Heavy- and light-chain edits in an antibody Fv against an Lrp/AsnC family transcriptional regulator

The target was an Lrp/AsnC family transcriptional regulator from a Rhodospirillaceae bacterium; the sequence used may be one domain of it.

Target: MELDAADIKILNHLQGNARASNAEIAETAHLSASQCHRRVKRLEEANIIKGYSAEIDAARVGLDINAFVHVTLGTHEENRVKAFVDAIEPIEEIQECYSVTGDADYILRVSMPNLAEFSNFMMHRLMPLPMVGNVKSYIVMENVRKSSRLPLAHL

Starting antibody, heavy-chain and light-chain variable domains: VH: EVKLVESGGGLVQPGGSLKLSCATSGFDIEYTTLYWVRQNSEKRLEWVAFIGRYPNRKFYADIVKGRFTISRDNAKNTLYLQMSRLKSEDTAMYYCTREIVLINPGFQFTRVLADWGQGTLVTVSA VL: DIQMTQTTSSLSASLGDRVTISCRASQDVSGFLNWYQQKPDGTVKLLIFYASNLFSGVPSRFSGSGSGTDYSLTISNLEQEDIATYFCQQTYSRPRTFGGGTKLEIL

Structure prediction before any mutation:
Amino acid sequence: MELDAADIKILNHLQGNARASNAEIAETAHLSASQCHRRVKRLEEANIIKGYSAEIDAARVGLDINAFVHVTLGTHEENRVKAFVDAIEPIEEIQECYSVTGDADYILRVSMPNLAEFSNFMMHRLMPLPMVGNVKSYIVMENVRKSSRLPLAHL
Amino acid sequence: EVKLVESGGGLVQPGGSLKLSCATSGFDIEYTTLYWVRQNSEKRLEWVAFIGRYPNRKFYADIVKGRFTISRDNAKNTLYLQMSRLKSEDTAMYYCTREIVLINPGFQFTRVLADWGQGTLVTVSA
Amino acid sequence: DIQMTQTTSSLSASLGDRVTISCRASQDVSGFLNWYQQKPDGTVKLLIFYASNLFSGVPSRFSGSGSGTDYSLTISNLEQEDIATYFCQQTYSRPRTFGGGTKLEIL
């Protein structure tokens, strides 16, 4: 599916305000409200718009720790990749897990209420996993820049 | 408070078998990674086998793979090493050790063998 | 496997001396290095974890340093109870391998 200029305007508007009405988006995209509705529906059906969610301030809901954890898997574990992915699947505190190039095998982003809970998670839930070789933790001190908006200029 | 006591060592002929035991107390054996580490006559330390927590994954050094079996009985708080087809190279002091995770002031985490038993001597000689 | 080398197998020193024991890894272990003490009776105790951190209950005359592939254990003001063999261990990757040991004797 190829995106035209109106589609890009719709996506940019929705990235800024996902609760925008079709009328509001249509004004920005220079479409009728009915044309805008059909285009949004098409973008949703094509899975270009994957869904909508609220952005929640972690600190205001008591999640004071945001940390990245570099994980190296052990060399003795048969099927260690599948075992690791399966083991972390049910862990809600692991917000993101990336397979990466370089010295680590995975990078996790973890959200916790405080340092005591982070330490407990590392010591009693992650490190005891038999396929986990070593970990290195990076506790975020400040969000210098964070954006959920995808840059669409290449389109 | 943590105690590990090995037993079952002795003199055995090449090709023979022995079963080592490690009685534990002061910690929950089911949720602990436990090792057998051996020290040869040249005083070199090498790991032999370890058993992780549930689902009780077992790991072996290549040189003992297929000959040794690690196991534990959670109800008896005991770790075992079943040794078969013993060779002269298996002559060593066998230690049972408890692995724990430690944290430093910078919130980095590492594994250590914090608690060691006194060892049990295995001698494989014709 | 990561090979750990302690080139000095035996070391002699006098009471009150400062000694340094070296440990080299065959590859970068990023500070994942522990030091253990084995007394003559065979008792093994953890001294240092993560290159430089003193384990609870270990006297402050023990210290660890190093990075990358090169690490050392320093013992200040040697005491009679420090007669032992000292082993390094890397915990960067499995298998977690040990150095060959350095036996410390007091003259």
């Amino acid at each position: 599916m190829e995106l035209d200029a109106a589609d890009i305007k719709i996506l940019n508007h929705l990235q800024g305000n996902a609760r925008a009405s079709n009328a509001e988006i249509a004004e920005t995209a220079h479409l009728s409200a009915s044309q805008c509705h059909r285009r949004v529906k098409r973008l949703e059906e094509a899975n270009i718009i994957k869904g909508y969610s609220a952005e929640i301030d972690a600190a205001r809901v008591g999640l004071d720790i945001n940390a990245f954890v570099h994980v190296t898997l052990g060399t003795h574990e048969e099927n260690r990749v599948k075992a690791f992915v399966d083991a972390i699947e049910p862990i809600e505190e692991i917000q993101e897990c990336y397979s990466v190039t370089g010295d680590a095998d995975y990078i996790l982003r973890v959200s916790m209420p405080n340092l005591a809970e982070f330490s407990n998670f590392m010591m009693h839930r992650l490190m005891p996993l038999p396929m986990v070789g070593n970990v290195k933790s990076y506790i975020v001190m400040e969000n210098v820049r964070k954006s959920s908006r995808l840059p669409l200029a290449h389109l | 408070e943590v105690k590990l006591v090995e037993s079952g060592g002795g003199l055995v002929q090449p090709g023979g078998s022995l079963k080592l035991s490690c009685a534990t107390s002061g910690f929950d054996i089911e949720y602990t990674t436990l090792y057998w580490v051996r020290q040869n006559s040249e005083k070199r330390l090498e790991w032999v086998a370890f058993i992780g927590r549930y689902p009780n994954r077992k790991f072996y050094a290549d040189i003992v793979k297929g000959r040794f079996t690690i196991s534990r009985d959670n109800a008896k708080n005991t770790l075992y090493l079943q040794m078969s087809r013993l060779k002269s190279e298996d002559t060593a002091m066998y230690y049972c050790t408890r692995e724990i995770v430690l944290i430093n002031p910078g919130f980095q985490f590492t594994r250590v063998l914090a608690d060691w038993g006194q060892g049990t001597l295995v001698t494989v000689s014709a | 496997d990561i090979q750990m080398t302690q080139t000095t197998s035996s070391l002699s020193a006098s009471l009150g001396d400062r000694v340094t024991i070296s440990c080299r890894a065959s590859q970068d272990v990023s500070g994942f290095l522990n030091w253990y003490q084995q007394k003559p009776d065979g008792t093994v105790k953890l001294l240092i974890f993560y290159a430089s951190n003193l384990f609870s209950g270990v006297p402050s005359r023990f210290s660890g340093s190093g990075s990358g592939t090169d690490y050392s254990l320093t013992i200040s003001n040697l005491e009679q109870e420090d007669i032992a063999t000292y082993f390094c261990q890397q915990t960067y990757s499995r298998p977690r391998t040990f150095g060959g040991g350095t036996k410390l004797e007091i003259l």

Nothing described here was made or tested in a laboratory: the structures and the effects on binding are all computed predictions. Residues are numbered sequentially along each chain as shown.

Variant 1. The edit was P to T at light-chain position 95, in CDR-L3. In the starting design, the first incumbent, P95 sat at the rim of the interface and only grazed target H76. Consequence of the edit for complex formation with the target: no real difference predicted. The incumbent stayed. T95 made no steady contact with the target, while the neighboring light-chain R94 came to rest against target G74. P95 had contributed little contact to begin with, which probably explains why so little changed.

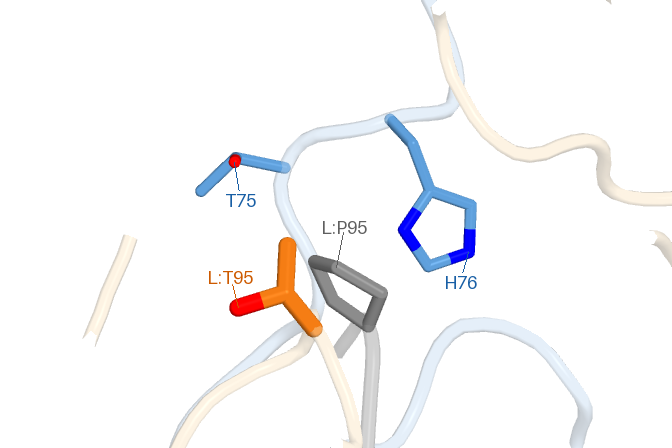
Close-up of P to T at light-chain position 95, with the old side chain in gray, the new one in orange and target residues T75 and H76 in blue. The close-ups each come from a single predicted structure, whose polar contacts are dashed; the text goes by what most predictions agree on, which may be fewer bonds.

Variant 2. The edit was F to Y at light-chain position 32, in CDR-L1. F32 lay against target N134 and K136, on a strand of the target. With this edit, binding to the target was predicted to drop, and the incumbent was kept. Y32 still lay against N134 and gained a side-chain hydrogen bond to the backbone of target V135, but its contact with K136 was gone. The aromatic ring was retained, so the likelier burden was the added polar hydroxyl, whose new hydrogen bond did not make up the difference.

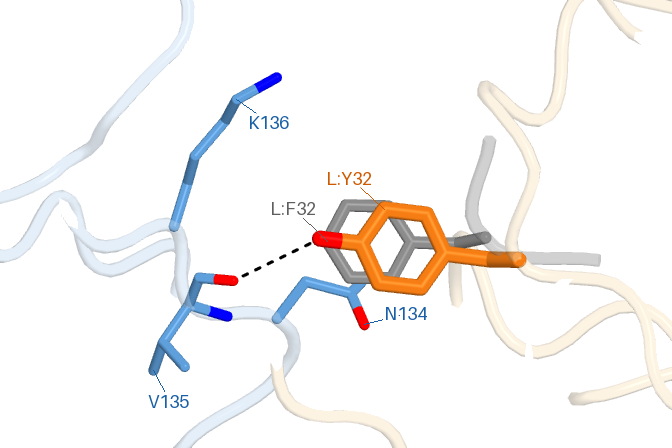
Close-up of F to Y at light-chain position 32, with target residues N134, V135 and K136.

Variant 3. Two edits were made together: F to Q at heavy-chain position 109, in CDR-H3, and P to H at light-chain position 95, in CDR-L3. F109 was buried among target F118, S119, M122, M123 and M127, a largely greasy pocket; P95 only brushed target H76. What the pair did, basically, was reduce predicted binding, and by a large margin. The incumbent was kept. Neither new residue could be placed with confidence, so no new contacts can be described. Putting a polar amide where a phenylalanine had filled a hydrophobic pocket is a plausible cause, but the two edits were not separated here.

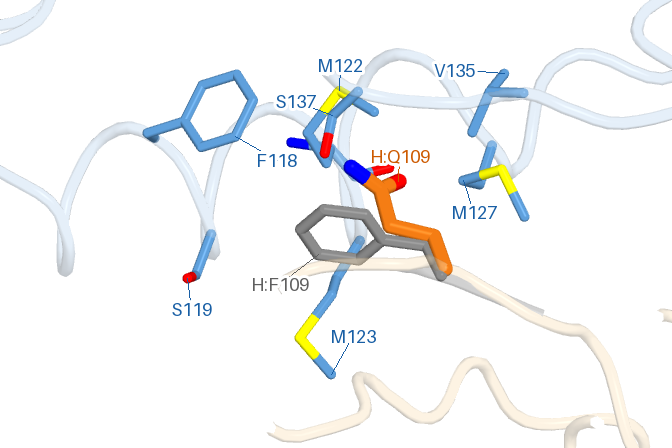
Close-up of F to Q at heavy-chain position 109, the variant laid onto the earlier design's pose, with target residues F118, S119, M122, M123, M127, V135 and S137.

Variant 4. The edit was Q to N at heavy-chain position 108, in CDR-H3. The side chain of Q108 made a hydrogen bond to the backbone of target S137. The edit left the antibody a weaker binder by prediction, and the incumbent was kept. N108 lost that hydrogen bond and made only glancing contact with target K136. Nearby, heavy-chain F107 picked up a contact with target F118, and F109 one with target V135, but these did not compensate. Asparagine carries the same amide on a shorter side chain, so it probably could not reach the same partner.

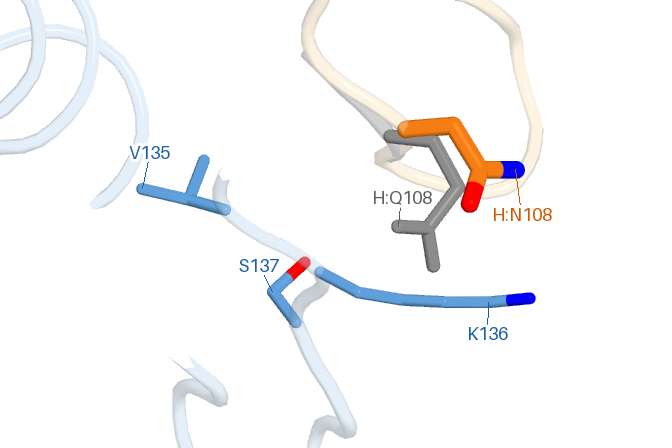
Close-up of Q to N at heavy-chain position 108, with target residues V135, K136 and S137.

Variant 5. The edit was F to M at heavy-chain position 109, the CDR-H3 residue buried against target F118, S119, M122, M123 and M127. Consequence for complex formation with the target: a predicted loss. The incumbent was kept. M109 still touched M122 and M127 and added V135, but it let go of F118, S119 and M123. Heavy-chain I103 moved against target S119, and heavy-chain Q108 gained packing against target S137. Methionine is hydrophobic too, so greasiness alone did not seem to be enough; the broad aromatic ring probably filled this pocket better.

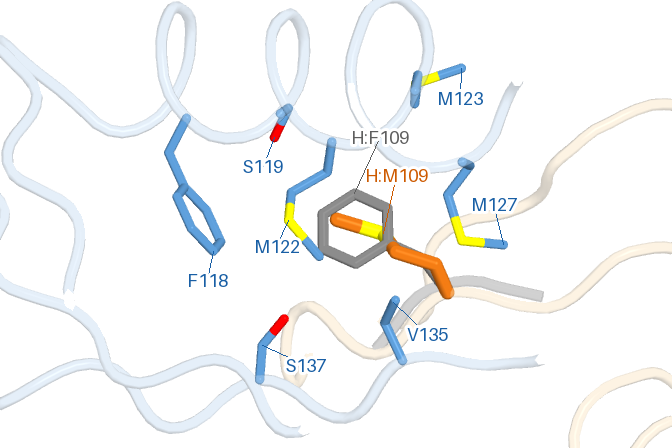
Close-up of F to M at heavy-chain position 109, with target residues F118, S119, M122, M123, M127, V135 and S137.

Variant 6. The edit was V to I at heavy-chain position 101, in CDR-H3. V101 packed against target M123 and M127, beside the pocket that held F109. Binding to the target was predicted to rise with this edit, and the variant became the new incumbent, carrying I101 forward. The contacts do not explain the gain. I101 kept M127 but not M123, heavy-chain R53 lost its side-chain hydrogen bond to the backbone of target H124, and heavy-chain F59 came away from target P130. The most that can be said is that isoleucine offers a little more hydrophobic surface to a methionine-rich patch.

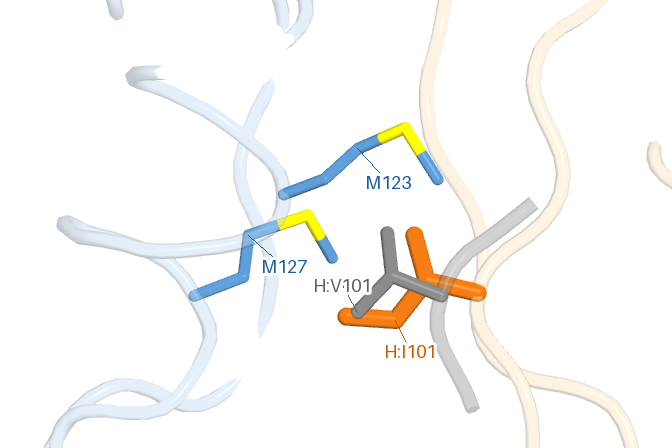
Close-up of V to I at heavy-chain position 101, with target residues M123 and M127.

Variant 7. The edit was F to T at heavy-chain position 107, in CDR-H3. In the incumbent, the F107 side chain packed against target L115 and I139, while its backbone made a hydrogen bond to target S137. What the edit did, basically, was reduce predicted binding. The incumbent was kept. T107 held on to I139 and to the backbone hydrogen bond, but exchanged L115 for F118. Heavy-chain F59 regained target P130, and I101 regained target M123, without rescuing the variant. Threonine is smaller and more polar than phenylalanine, and probably covered the hydrophobic surface less well.

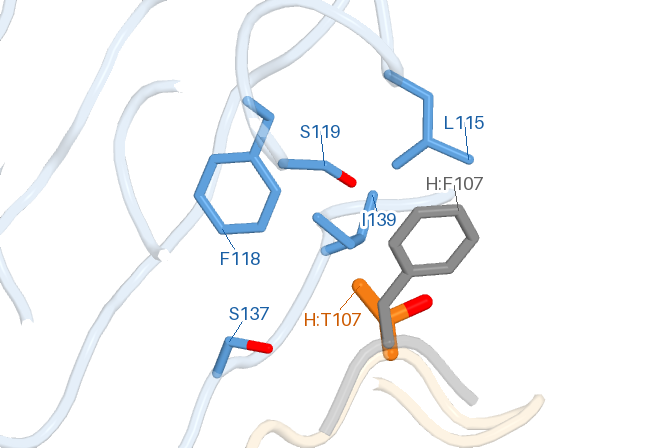
Close-up of F to T at heavy-chain position 107, with target residues L115, F118, S119, S137 and I139.

Variant 8. The edit was F to L at heavy-chain position 107, the same CDR-H3 residue, with its side chain on target L115 and I139 and its backbone bonded to target S137. The edit left the antibody a weaker binder by prediction, and the incumbent was kept. L107 kept all of those contacts, and heavy-chain I101 packed against target M123 as well. The list of contacts therefore does not account for the loss. Leucine is hydrophobic but smaller and not aromatic, which suggests that the phenylalanine ring itself was of value here.

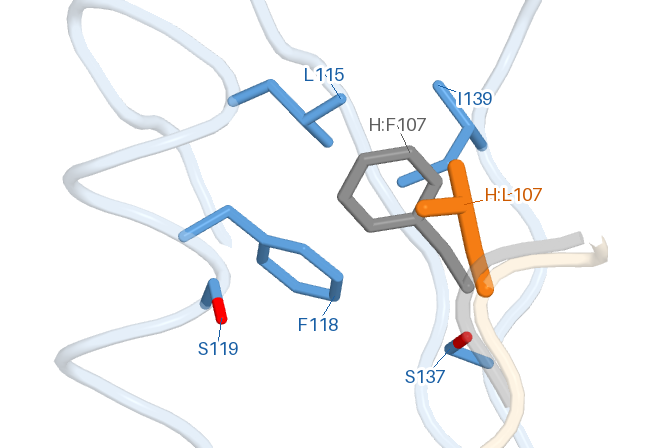
Close-up of F to L at heavy-chain position 107, with target residues L115, F118, S119, S137 and I139.

Variant 9. The edit was F to Y at light-chain position 32, tried before and now placed in the incumbent with I101. In this background, F32 packed against target N134 alone. Consequence for complex formation with the target: again a predicted loss. The incumbent was kept. Y32 stayed on N134 and once more made a side-chain hydrogen bond to the backbone of target V135. Heavy-chain R53 recovered its hydrogen bond to the backbone of target H124, and I101 touched M123, but light-chain R96 lost its hydrogen bond to the backbone of target G133. The cost of placing a polar hydroxyl here remains the simplest inference, since the drop appeared in both backgrounds.

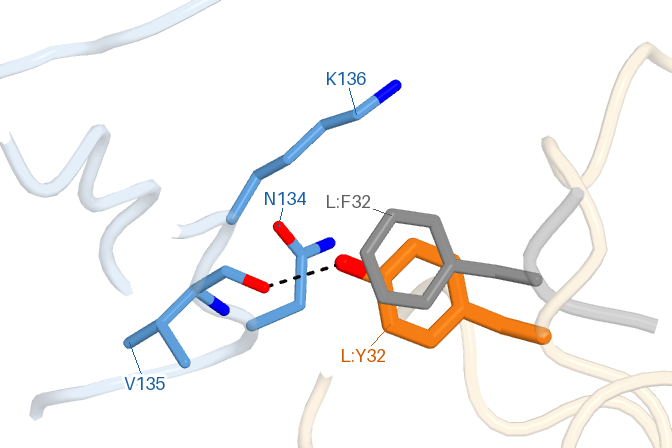
Close-up of F to Y at light-chain position 32 in the later background, with target residues N134, V135 and K136.

Variant 10. Two edits were made together: R to Q at heavy-chain position 53, in CDR-H2, and R to T at light-chain position 94, in CDR-L3. R53 packed against target P128, and R94 against target G74; neither formed a salt bridge. With both edits in place, binding to the target was predicted to rise. This variant became the new incumbent, carrying Q53 and T94 forward alongside I101. Q53 still packed against P128, T94 only skimmed G74 and T75, and heavy-chain I101 regained target M123. Both edits removed a positive charge that had no acidic partner on the target, which may have helped, but nothing shows how the gain divides between them.

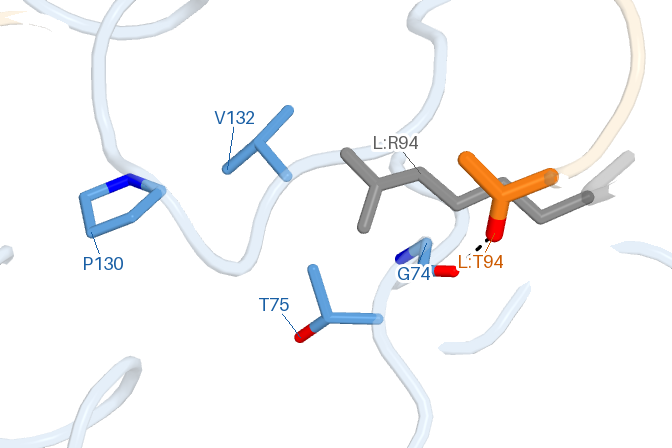
Close-up of R to T at light-chain position 94, with target residues G74, T75, P130 and V132.

Variant 11. The edit was S to L at light-chain position 93, in CDR-L3. S93 had only marginal contact with target N134. What the edit did, basically, was leave predicted binding about as it was. The incumbent stayed. L93 turned to an equally marginal contact with target T72, and light-chain F32 packed against target K136 in addition to N134. The larger hydrophobic side chain apparently found no surface to cover at this edge.

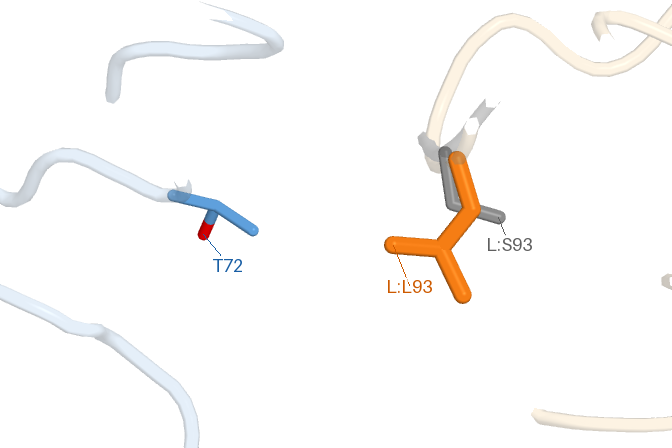
Close-up of S to L at light-chain position 93, with target residue T72.

Variant 12. Two edits were made together: G to F at heavy-chain position 106, in CDR-H3, and F to V at light-chain position 32, in CDR-L1. G106 had no steady contact with the target; F32 packed against target N134. The edits left the antibody about as good a binder by prediction, and the incumbent stayed. F106 made no steady contact either, and V32 barely met N134. Light-chain Y92 lost its backbone hydrogen bond to N134, and R96 its side-chain bond to the backbone of G133, while heavy-chain I101 gained target P128. Why these losses cost so little is not clear from the contacts, and one edit may have masked the other.

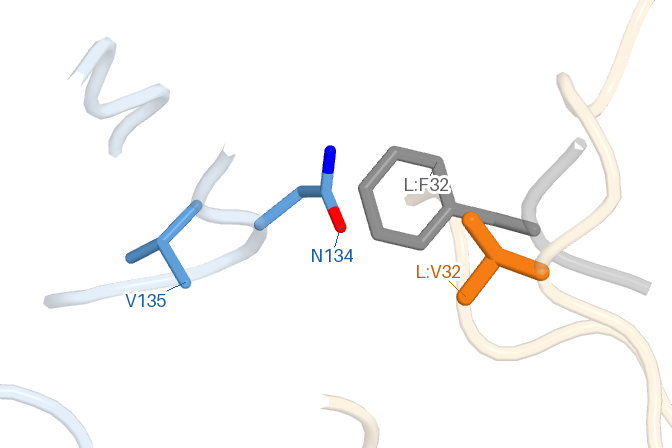
Close-up of F to V at light-chain position 32, with target residues N134 and V135.

Variant 13. Two edits were made together, both in CDR-H3: I to W at heavy-chain position 101 and F to Y at heavy-chain position 109. I101 packed against target M123 and M127; F109 filled the pocket of F118, S119, M122, M123 and M127. Consequence for complex formation with the target: a large predicted loss. The incumbent was kept. W101 held the same two methionines. Y109 left F118 and S119 and shifted toward V135, K136 and S137, with hydrogen bonds to V135, backbone to backbone, and to S137. Heavy-chain F107 lost L115, and Q108 bonded to the backbone of V135 instead of S137. The added bulk and polarity probably disturbed the packing of the loop, though the share of each edit is unknown.

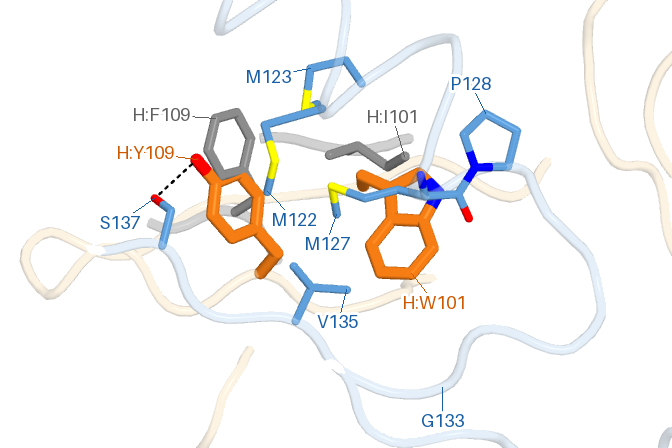
Close-up of I to W at heavy-chain position 101 and F to Y at heavy-chain position 109, with target residues M122, M123, M127, P128, G133, V135 and S137.

Variant 14. The edit was Q to H at heavy-chain position 108, in CDR-H3. The Q108 side chain packed against target S137 and made a hydrogen bond to its backbone. With this edit, binding to the target was predicted to drop, and the incumbent was kept. H108 made no steady contact with the target; light-chain F32 gained K136, which did not offset the loss. Histidine is polar but differs from glutamine in shape, and it seems not to have replaced the lost hydrogen bond.

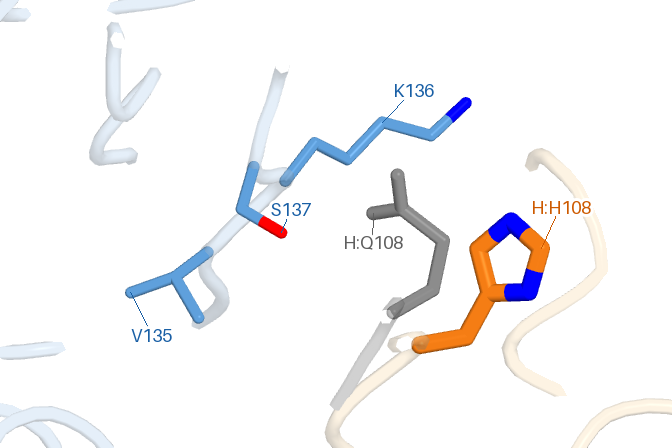
Close-up of Q to H at heavy-chain position 108, with target residues V135, K136 and S137.

Variant 15. The edit was P to G at heavy-chain position 55, in CDR-H2. P55 had no steady contact with the target. What the edit did, basically, was leave predicted binding about as it was, and the incumbent stayed. G55 had no steady contact either, so there was probably little at the interface for the edit to change.

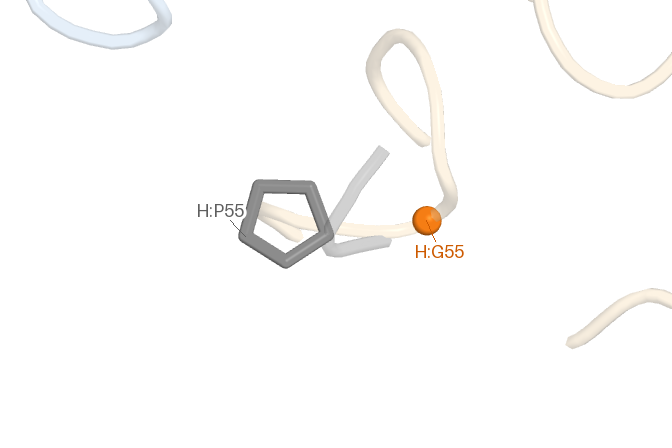
Close-up of P to G at heavy-chain position 55, the old binder laid onto the new pose, with no target residue close enough to be drawn.

The best design overall was therefore variant 10, which differed from the start by I101 and Q53 in the heavy chain and T94 in the light chain. It was predicted to bind better than the starting antibody, with moderate confidence in its modelled interface.

Final design, heavy-chain and light-chain variable domains: VH: EVKLVESGGGLVQPGGSLKLSCATSGFDIEYTTLYWVRQNSEKRLEWVAFIGQYPNRKFYADIVKGRFTISRDNAKNTLYLQMSRLKSEDTAMYYCTREIILINPGFQFTRVLADWGQGTLVTVSA VL: DIQMTQTTSSLSASLGDRVTISCRASQDVSGFLNWYQQKPDGTVKLLIFYASNLFSGVPSRFSGSGSGTDYSLTISNLEQEDIATYFCQQTYSTPRTFGGGTKLEIL

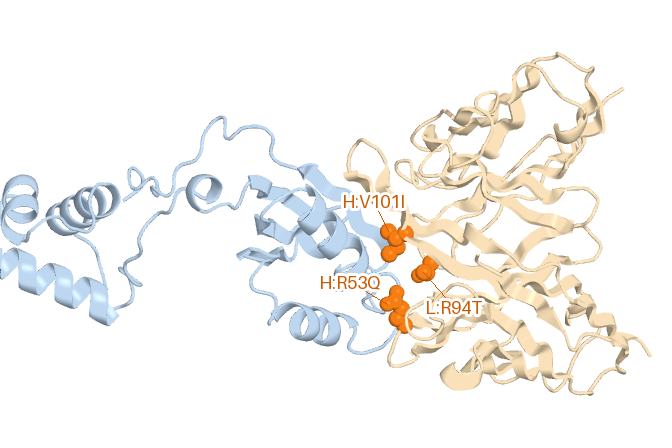
The whole final complex, with the target in pale blue, the binder in pale orange and the side chains that differ from the start as orange spheres.

What this target wants from a binder, as far as the predictions go, is a heavy-chain CDR-H3 that is aromatic where it is buried. At position 109 they favored phenylalanine, set among target F118, S119, M122, M123 and M127: methionine alone was worse, and glutamine and tyrosine each appeared in pairs that fared far worse. At position 107 they also favored phenylalanine, against L115 and I139, over both leucine and threonine. Position 108 called for glutamine, whose side chain reached the backbone of S137; asparagine and histidine both lost that bond and ranked worse. At position 101, isoleucine was favored over valine, while tryptophan was tried only in a losing pair.

Around that core, heavy-chain R57 was never varied, but its salt bridge with target E77 is a sensible feature to keep, as are the hydrogen bonds from heavy-chain R111 to the backbone of M127, V132 and G133. Arginines without an acidic partner looked dispensable: replacing R53 and R94 together was favored, though their separate effects are unknown. At light-chain position 32, tyrosine was disfavored twice despite its extra hydrogen bond, whereas valine, paired with another edit, was tolerated. Light-chain 93 and heavy-chain 55 accepted the single changes tried, as did light-chain 95 with threonine, so these look like places to adjust other properties. The predictions advise against polar or smaller side chains in the buried CDR-H3 positions, and against assuming that a new hydrogen bond will repay disturbed packing.